Biochemist: The site on this DUF6575 domain-containing protein mixes greasy side chains and tyrosines with aspartates and exposed backbone. How does a minibinder cover the nonpolar surface while satisfying the polar groups?

The target sequence is: MLSEIKGTLLPKPPLRRLSLDLVLDYYDRPRILLERDPEGQLYLVWWSDEDGDLERWICLPLGKSRLLAISSGAMSPREAMDNPEDGYLLAVDTDTTDTIVRAVKTTTAAFPQDALPRPEATLIIPMPVSL

The starting binder is: HPKTPMEIFGLFTKQNLQNFLEYFAKEMRKKGKKSPGDYSPEDEKDFEKKFKKFLDFIEESKKESIRRNNQ

This is the structural model for those sequences.
Amino acid sequence: MLSEIKGTLLPKPPLRRLSLDLVLDYYDRPRILLERDPEGQLYLVWWSDEDGDLERWICLPLGKSRLLAISSGAMSPREAMDNPEDGYLLAVDTDTTDTIVRAVKTTTAAFPQDALPRPEATLIIPMPVSL
Amino acid sequence: HPKTPMEIFGLFTKQNLQNFLEYFAKEMRKKGKKSPGDYSPEDEKDFEKKFKKFLDFIEESKKESIRRNNQ
Repeated sequence: MLSEIKGTLLPKPPLRRLSLDLVLDYYDRPRILLERDPEGQLYLVWWSDEDGDLERWICLPLGKSRLLAISSGAMSPREAMDNPEDGYLLAVDTDTTDTIVRAVKTTTAAFPQDALPRPEATLIIPMPVSL
Repeated sequence: HPKTPMEIFGLFTKQNLQNFLEYFAKEMRKKGKKSPGDYSPEDEKDFEKKFKKFLDFIEESKKESIRRNNQ
């Protein structure tokens, strides 16, 4: 059972469907992705948890310098999430049709530790990403 | 000297393979199966199906890496 995440609830439906740029980790399906909104804003999209019909995703806006810091290994995904450039990240819940049911502006303080990347985890980006 | 695109892709593949294997082992532990010796024929078929999809993902990623690095 997914617990409610505290934060600012975005209006329905507040986030346009992101378009896929790159899959970075695949278990039995994509779990870590880079995606873009229609304005070109890049997001790190990280599968966080699931319960029944719902999946929870972390969507972290990334600017150029943060993308480079992660790509070079200077900053971990967890460090970037703990210190978001814009002061927030999104918790996005989707249903079985991949439709956004809820989106909340929040911080990592609202998540259980096991629903966040391990602090020591690195992210390898294996190809150029345009900004 | 900086790593080549193929060296970086090799690291990406290694990390993803490790994550895949840990994921599958974690799913088996949820079923009370603590080692490969505990896996049923159905579990082994499930592994093979998922591993094939994982390999497809790696191959598609390799094609994309080559494409972007050739631009």

Structural biologist: It lays two helices across the target's strand around L24 and D25, the adjoining Y27 and D28, and a loop from T122 to P128. Structures and outcomes alike are computed, not measured, with each effect coming from a comparison of predicted interfaces. Every step mutates the running best binder and is judged against it.

Biochemist: Is K53P favourable or unfavourable for binding?

Structural biologist: Strongly unfavourable, in the prediction. The binder's K53, in helix 2, rests against the target's Y26, and the variant has no reliable placement. Proline lacks a backbone NH, so it probably disrupts the helix.

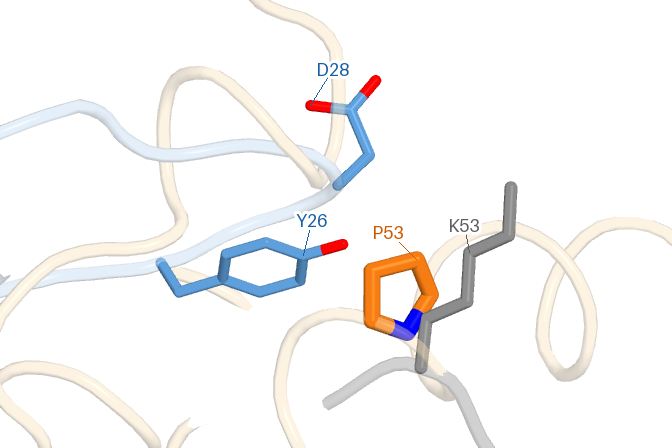
K53P overlaid on the earlier pose near target Y26 and D28, with the old side chain gray, the new one orange and target residues blue. Throughout, dashed lines are the polar contacts of just the one model drawn; only those that persist from model to model count as bonds in the text.

Biochemist: How would you characterise the effect of F54V?

Structural biologist: Predicted binding suffers. In helix 2, F54 only grazes the target's Y26, whereas valine meets its Y27. The binder's Q15 and Y23 lose hydrogen bonds to target T122 and D28, though helix 1 gains other contacts. Perhaps the ring helps position the helices.

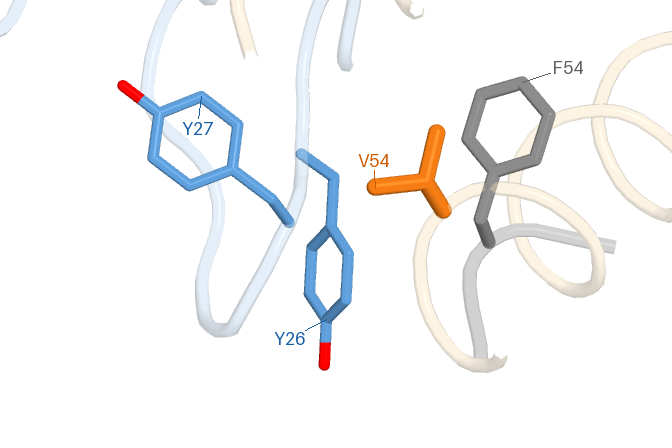
F54V beside target Y26 and Y27.

Biochemist: How do you rate K50E?

Structural biologist: Harmful to binding, the prediction says. K50, in helix 2, lies against the target's D28, which glutamate hardly reaches, and binder Q15 loses its hydrogen bonds to target T122. I suspect repulsion between the two carboxylates.

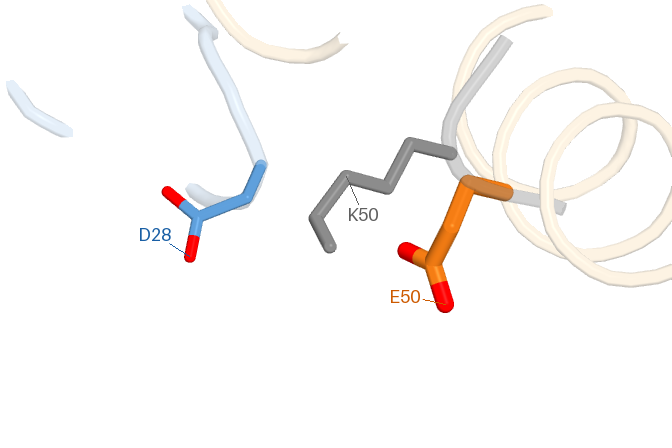
K50E beside target D28.

Biochemist: Does F12V compromise recognition of the target?

Structural biologist: Yes, modelled recognition is badly compromised. F12, in helix 1, spans the target's L24, I124 and P126, but valine keeps only P126. The binder shifts, bringing its I8 onto the loop in place of its F9. Valine seems too short to bridge strand and loop.

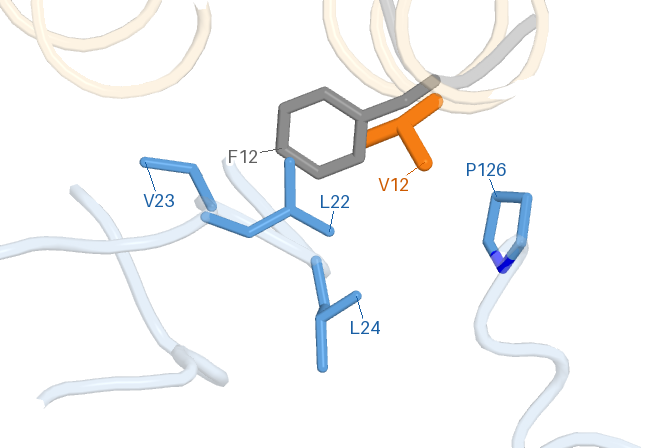
F12V near target L24 and P126, with the old binder overlaid on the new pose.

Biochemist: What is the consequence of F57R?

Structural biologist: Decline, predicted to be steep. F57, in helix 2, sits on the target's V23, D25 and Y26, and with arginine no dependable binding mode emerges. That patch probably needs a broad nonpolar face, which a flexible, charged side chain supplies poorly.

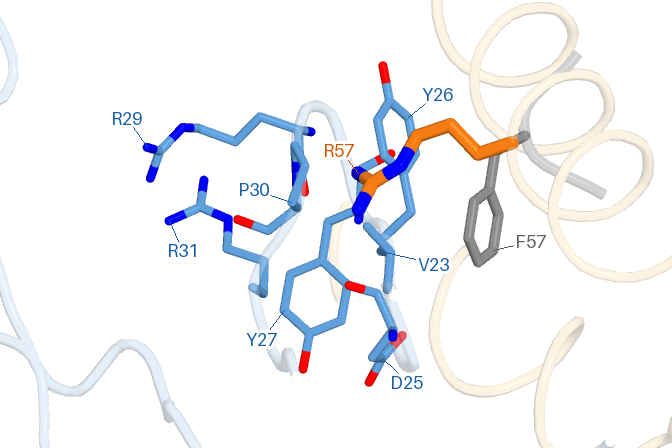
F57R overlaid on the earlier pose near target V23, D25 and Y26.

Biochemist: Is N16S favourable or unfavourable?

Structural biologist: Favourable, as computed, so it joins the running best. N16, in helix 1, hydrogen-bonds to the target's L24 backbone and contacts its D25, while serine merely brushes both. The binder's Y23 leaves target D28, but its F24, E27 and K50 all gain contact with target Y27. The smaller residue may let the helices settle around that tyrosine, outweighing the lost hydrogen bonds.

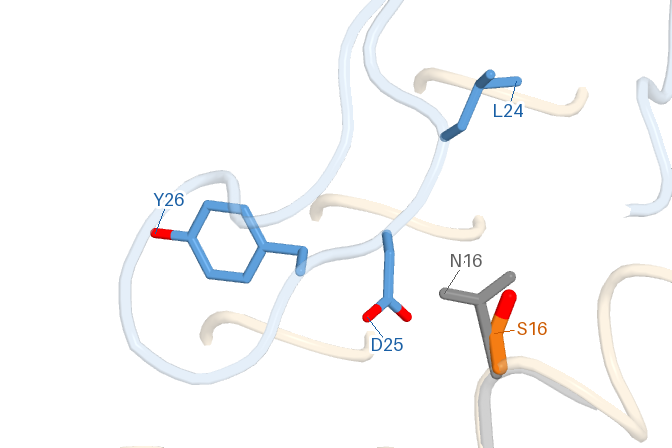
N16S beside target L24, D25 and Y26.

Biochemist: What effect does F57V have on binding?

Structural biologist: Binding is expected to suffer greatly. The ring covering the target's V23, D25 and Y26 is gone, and the binder can't be placed with confidence. Being nonpolar is apparently not enough without the size.

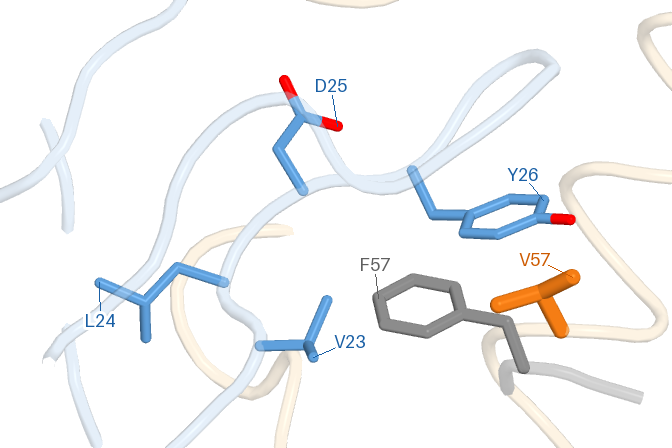
F57V beside target V23, D25 and Y26.

Biochemist: How does S65K rate?

Structural biologist: Very harmful, by prediction. S65, in helix 2, hydrogen-bonds to the target's P126 backbone and nestles against its M127. Lysine yields no convincing complex, plausibly because a long side chain crowds this close approach.

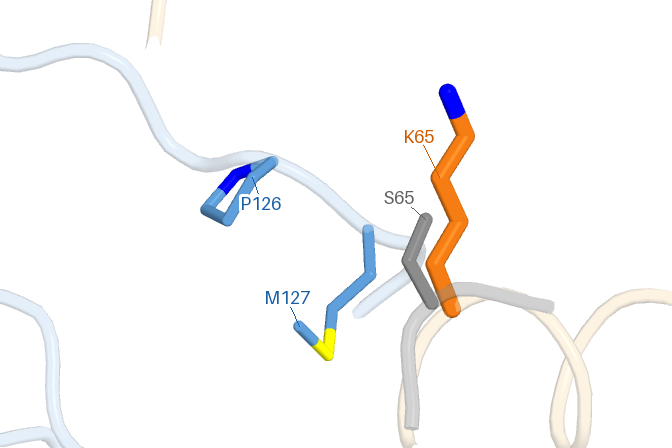
S65K overlaid on the earlier pose near target P126 and M127.

Biochemist: Does K50L compromise recognition?

Structural biologist: Yes, severely, as modelled. The binder's K50 now touches both Y27 and D28 on the target, and with leucine the pose becomes uncertain. Leucine brings no repelling charge, which suggests that lysine's own charge or reach contributes.

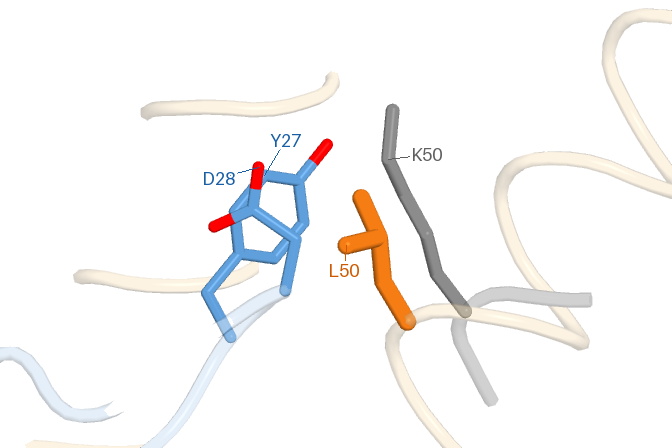
K50L overlaid on the earlier pose near target Y27 and D28.

Biochemist: What is your a verdict on S16V?

Structural biologist: Decline, and a large one in the prediction. The binder's S16 skims the target's L24 and D25, while the valine variant finds no trustworthy fit. A branched, nonpolar group may sit badly so near the strand's backbone, and valine also favours helices poorly.

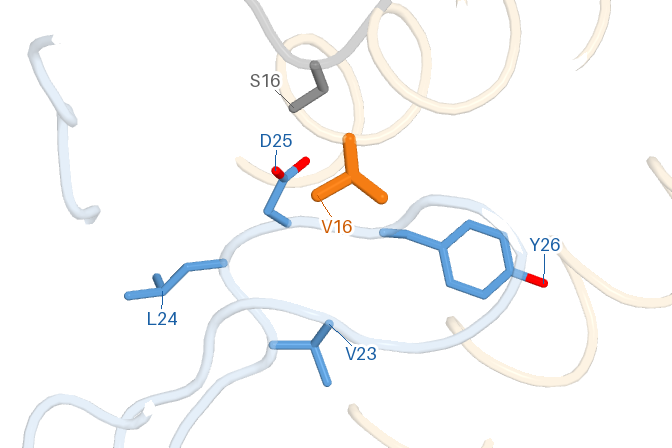
S16V beside target L24, D25 and Y26.

Biochemist: Would you call Y23R favourable or unfavourable?

Structural biologist: Favourable for predicted binding, and it is carried forward with N16S. Y23, in helix 1, by now hydrogen-bonds to the target's D25 and leans on its Y27 and R31. Arginine keeps that packing and makes a salt bridge with D25. The charge pair seems to outweigh both the nearby positive R31 and a lost hydrogen bond from binder Q15 to target T122.

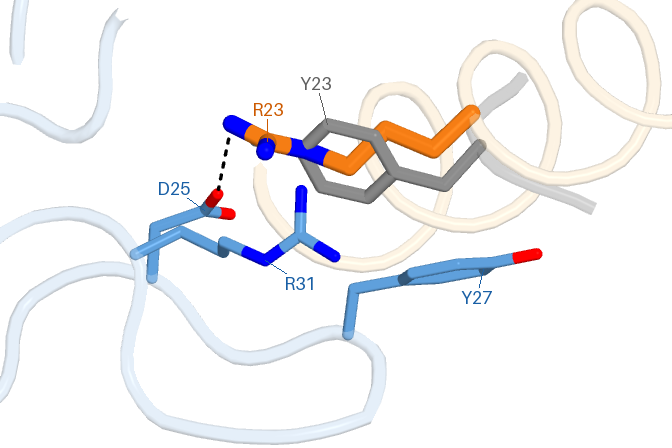
Y23R beside target D25, Y27 and R31.

Biochemist: How would you characterise F57V on this background?

Structural biologist: Computed binding suffers heavily. Valine holds the target's V23 and Y26 but loses its D25, and the pose moves. The binder's F54 and S61 pick up contacts while its Q15, K50 and E64 each give one up, so the ring may set how the whole binder sits.

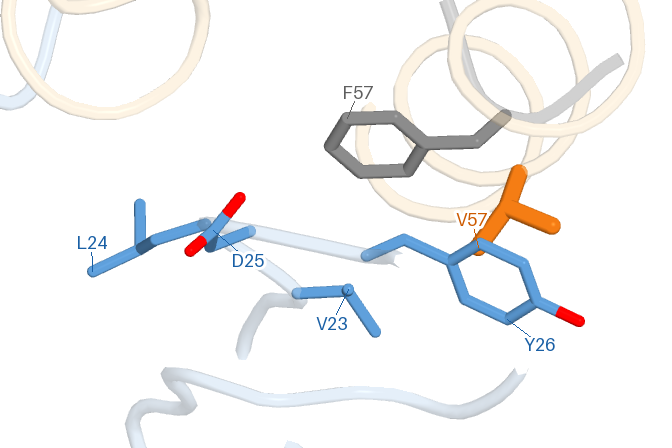
F57V beside target V23, L24, D25 and Y26.

Biochemist: What is your rating of R23E?

Structural biologist: Very harmful, on the modelled evidence. The binder's R23 pairs with the target's D25, and glutamate leaves no credible docking. It would put a negative charge beside that aspartate, and the target's R31 apparently can't compensate.

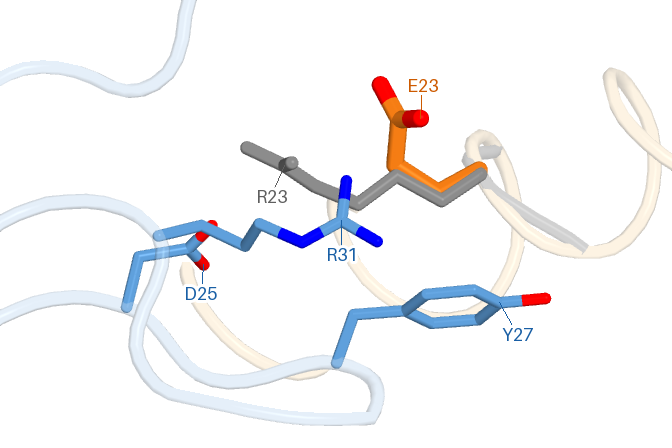
R23E overlaid on the earlier pose near target D25, Y27 and R31.

Biochemist: Does F12W compromise recognition?

Structural biologist: No, predicted recognition is about the same, and the running best keeps F12. Tryptophan also spans the target's L24, I124 and P126. It adds a hydrogen bond to the L24 backbone, while binder S65 loses its bond to the P126 backbone. Either aromatic seems able to fill the space.

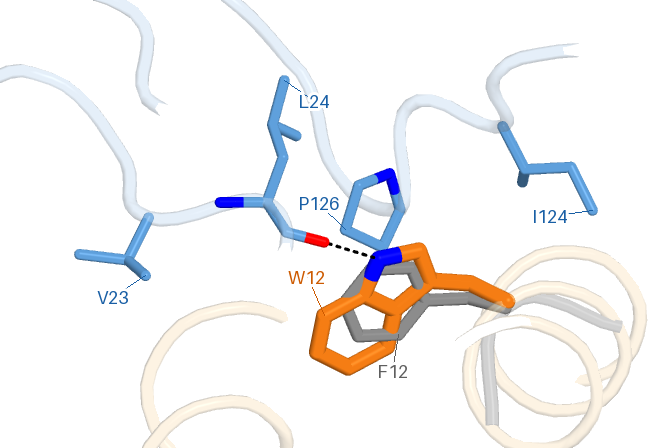
F12W beside target L24, I124 and P126.

Biochemist: What does K50E do with S16 and R23 present?

Structural biologist: Decline, a sharp one as computed. Glutamate scarcely meets the target's Y27 and D28, where lysine rests. The binder shifts, and its E27 loses a hydrogen bond to target Y27. This again fits a preference for positive charge near D28.

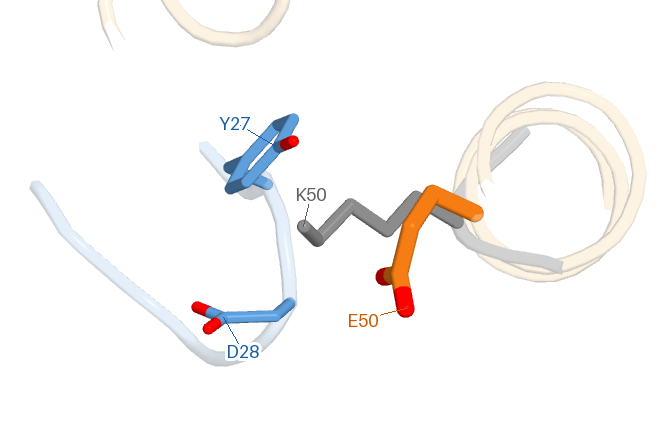
K50E beside target Y27 and D28.

Biochemist: Is S61L favourable or unfavourable?

Structural biologist: Unfavourable, in the prediction. S61, in helix 2, just grazes the target's M127. Leucine packs against both L22 and M127 there, but the binder's R68 and N69 stop packing against target P128. The added bulk may prop the end of the helix away.

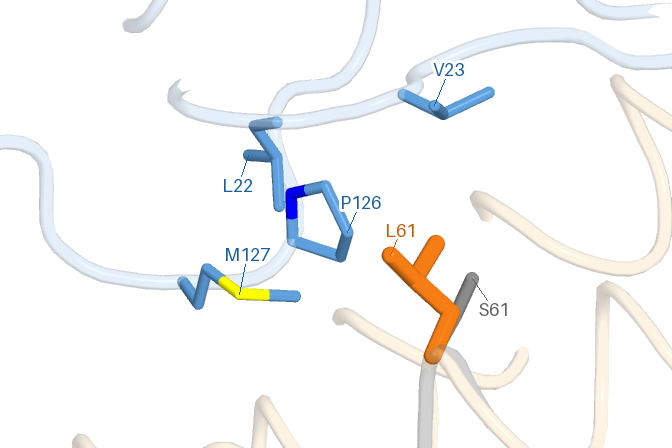
S61L beside target L22 and M127.

Biochemist: How does F12I affect binding?

Structural biologist: Modelled binding suffers greatly. Isoleucine retains the target's I124 and P126 but, like valine, misses its L24. Binder Q15 and F57 gain packing, yet Q15 loses its bond to the target's T122 backbone and binder N69 leaves target P128. Bridging strand and loop appears to take an aromatic ring.

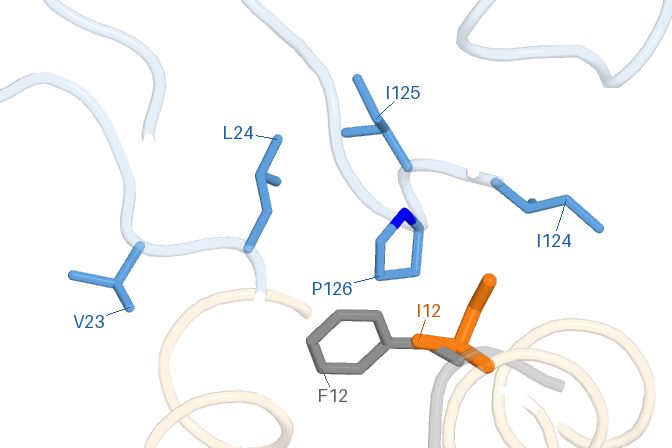
F12I beside target L24, I124 and P126.

Biochemist: How do you rate N19Y?

Structural biologist: Harmful, as predicted. N19, in helix 1, hydrogen-bonds to the target's D25. Tyrosine instead lies against target D25 and I32 and bonds to the T122 backbone, while binder Q15 switches from that backbone to the T122 side chain. The original polar pairings may be worth more than the extra packing.

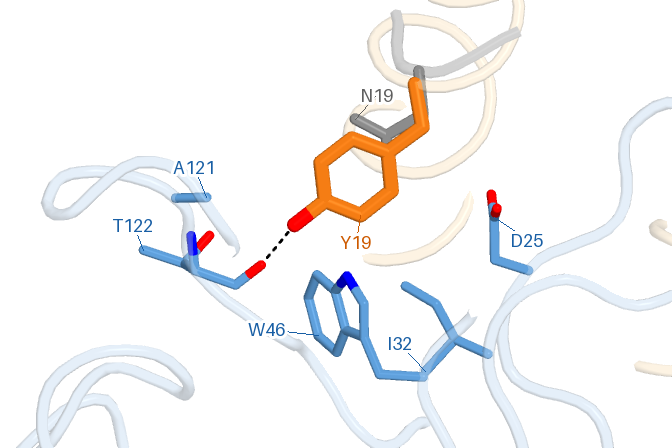
N19Y beside target D25, I32 and T122.

Biochemist: Does S65F compromise recognition?

Structural biologist: Yes, recognition is expected to weaken. Phenylalanine touches the target's P126 and M127 but can't make serine's backbone hydrogen bond. The binder's F9, F12 and Q15 also lose loop contacts, despite gains at its I8 and N19. Since F12W sheds the same serine bond at no net cost, crowding may matter more.

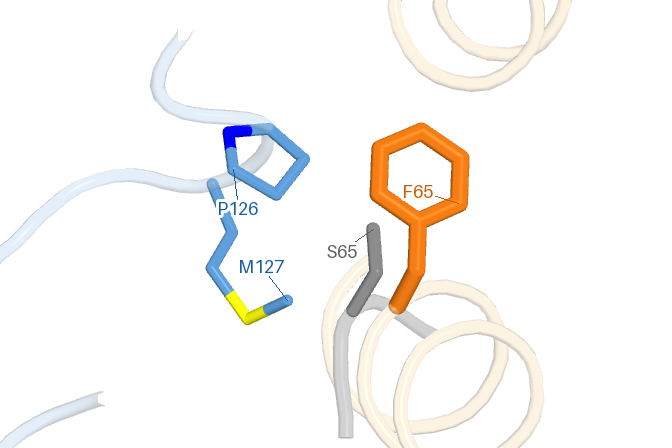
S65F beside target P126 and M127.

Biochemist: Which design comes out best overall?

Structural biologist: The one carrying N16S and Y23R, predicted to bind far better than the start, with a confidently modelled interface.

Its sequence is: HPKTPMEIFGLFTKQSLQNFLERFAKEMRKKGKKSPGDYSPEDEKDFEKKFKKFLDFIEESKKESIRRNNQ

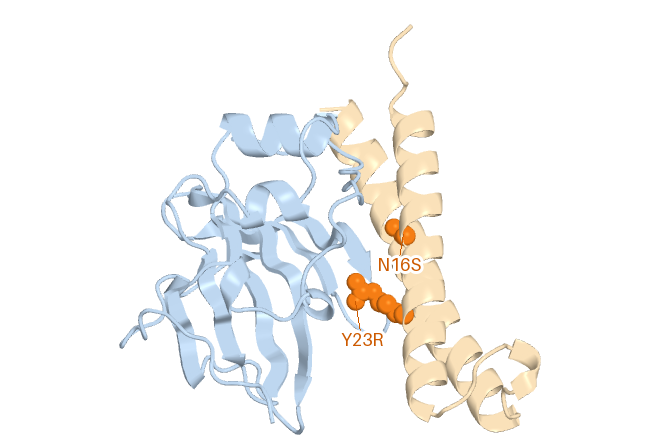
The final complex, with the target pale blue, the binder pale orange and the binder's changed side chains, S16 and R23, as orange spheres.

Biochemist: So what does this target want from a binder?

Structural biologist: The predictions favour two aromatic anchors: phenylalanine or tryptophan at binder position 12, across the target's L24, I124 and P126, and phenylalanine at 57, over its V23, D25 and Y26. They favour positive residues facing the aspartates, with binder R23 at target D25 and binder K50 at target D28, while the binder's F20, F24 and E27 gather around target Y27. Where the helices pass close to the target, at binder positions 16, 61 and 65, serine does best among the residues tried. The binder's N19 and F54 are worth keeping, and its Q15 and R68 supply hydrogen bonds to the target's backbone, though no mutation tests those two.

The predictions argue against aliphatic replacements for the anchors, arginine at 57, acids at 23 or 50, leucine at 50, bulk at the serine positions, and proline at 53 in helix 2. They favour an extra contact only when the rest of the interface doesn't pay too much for it.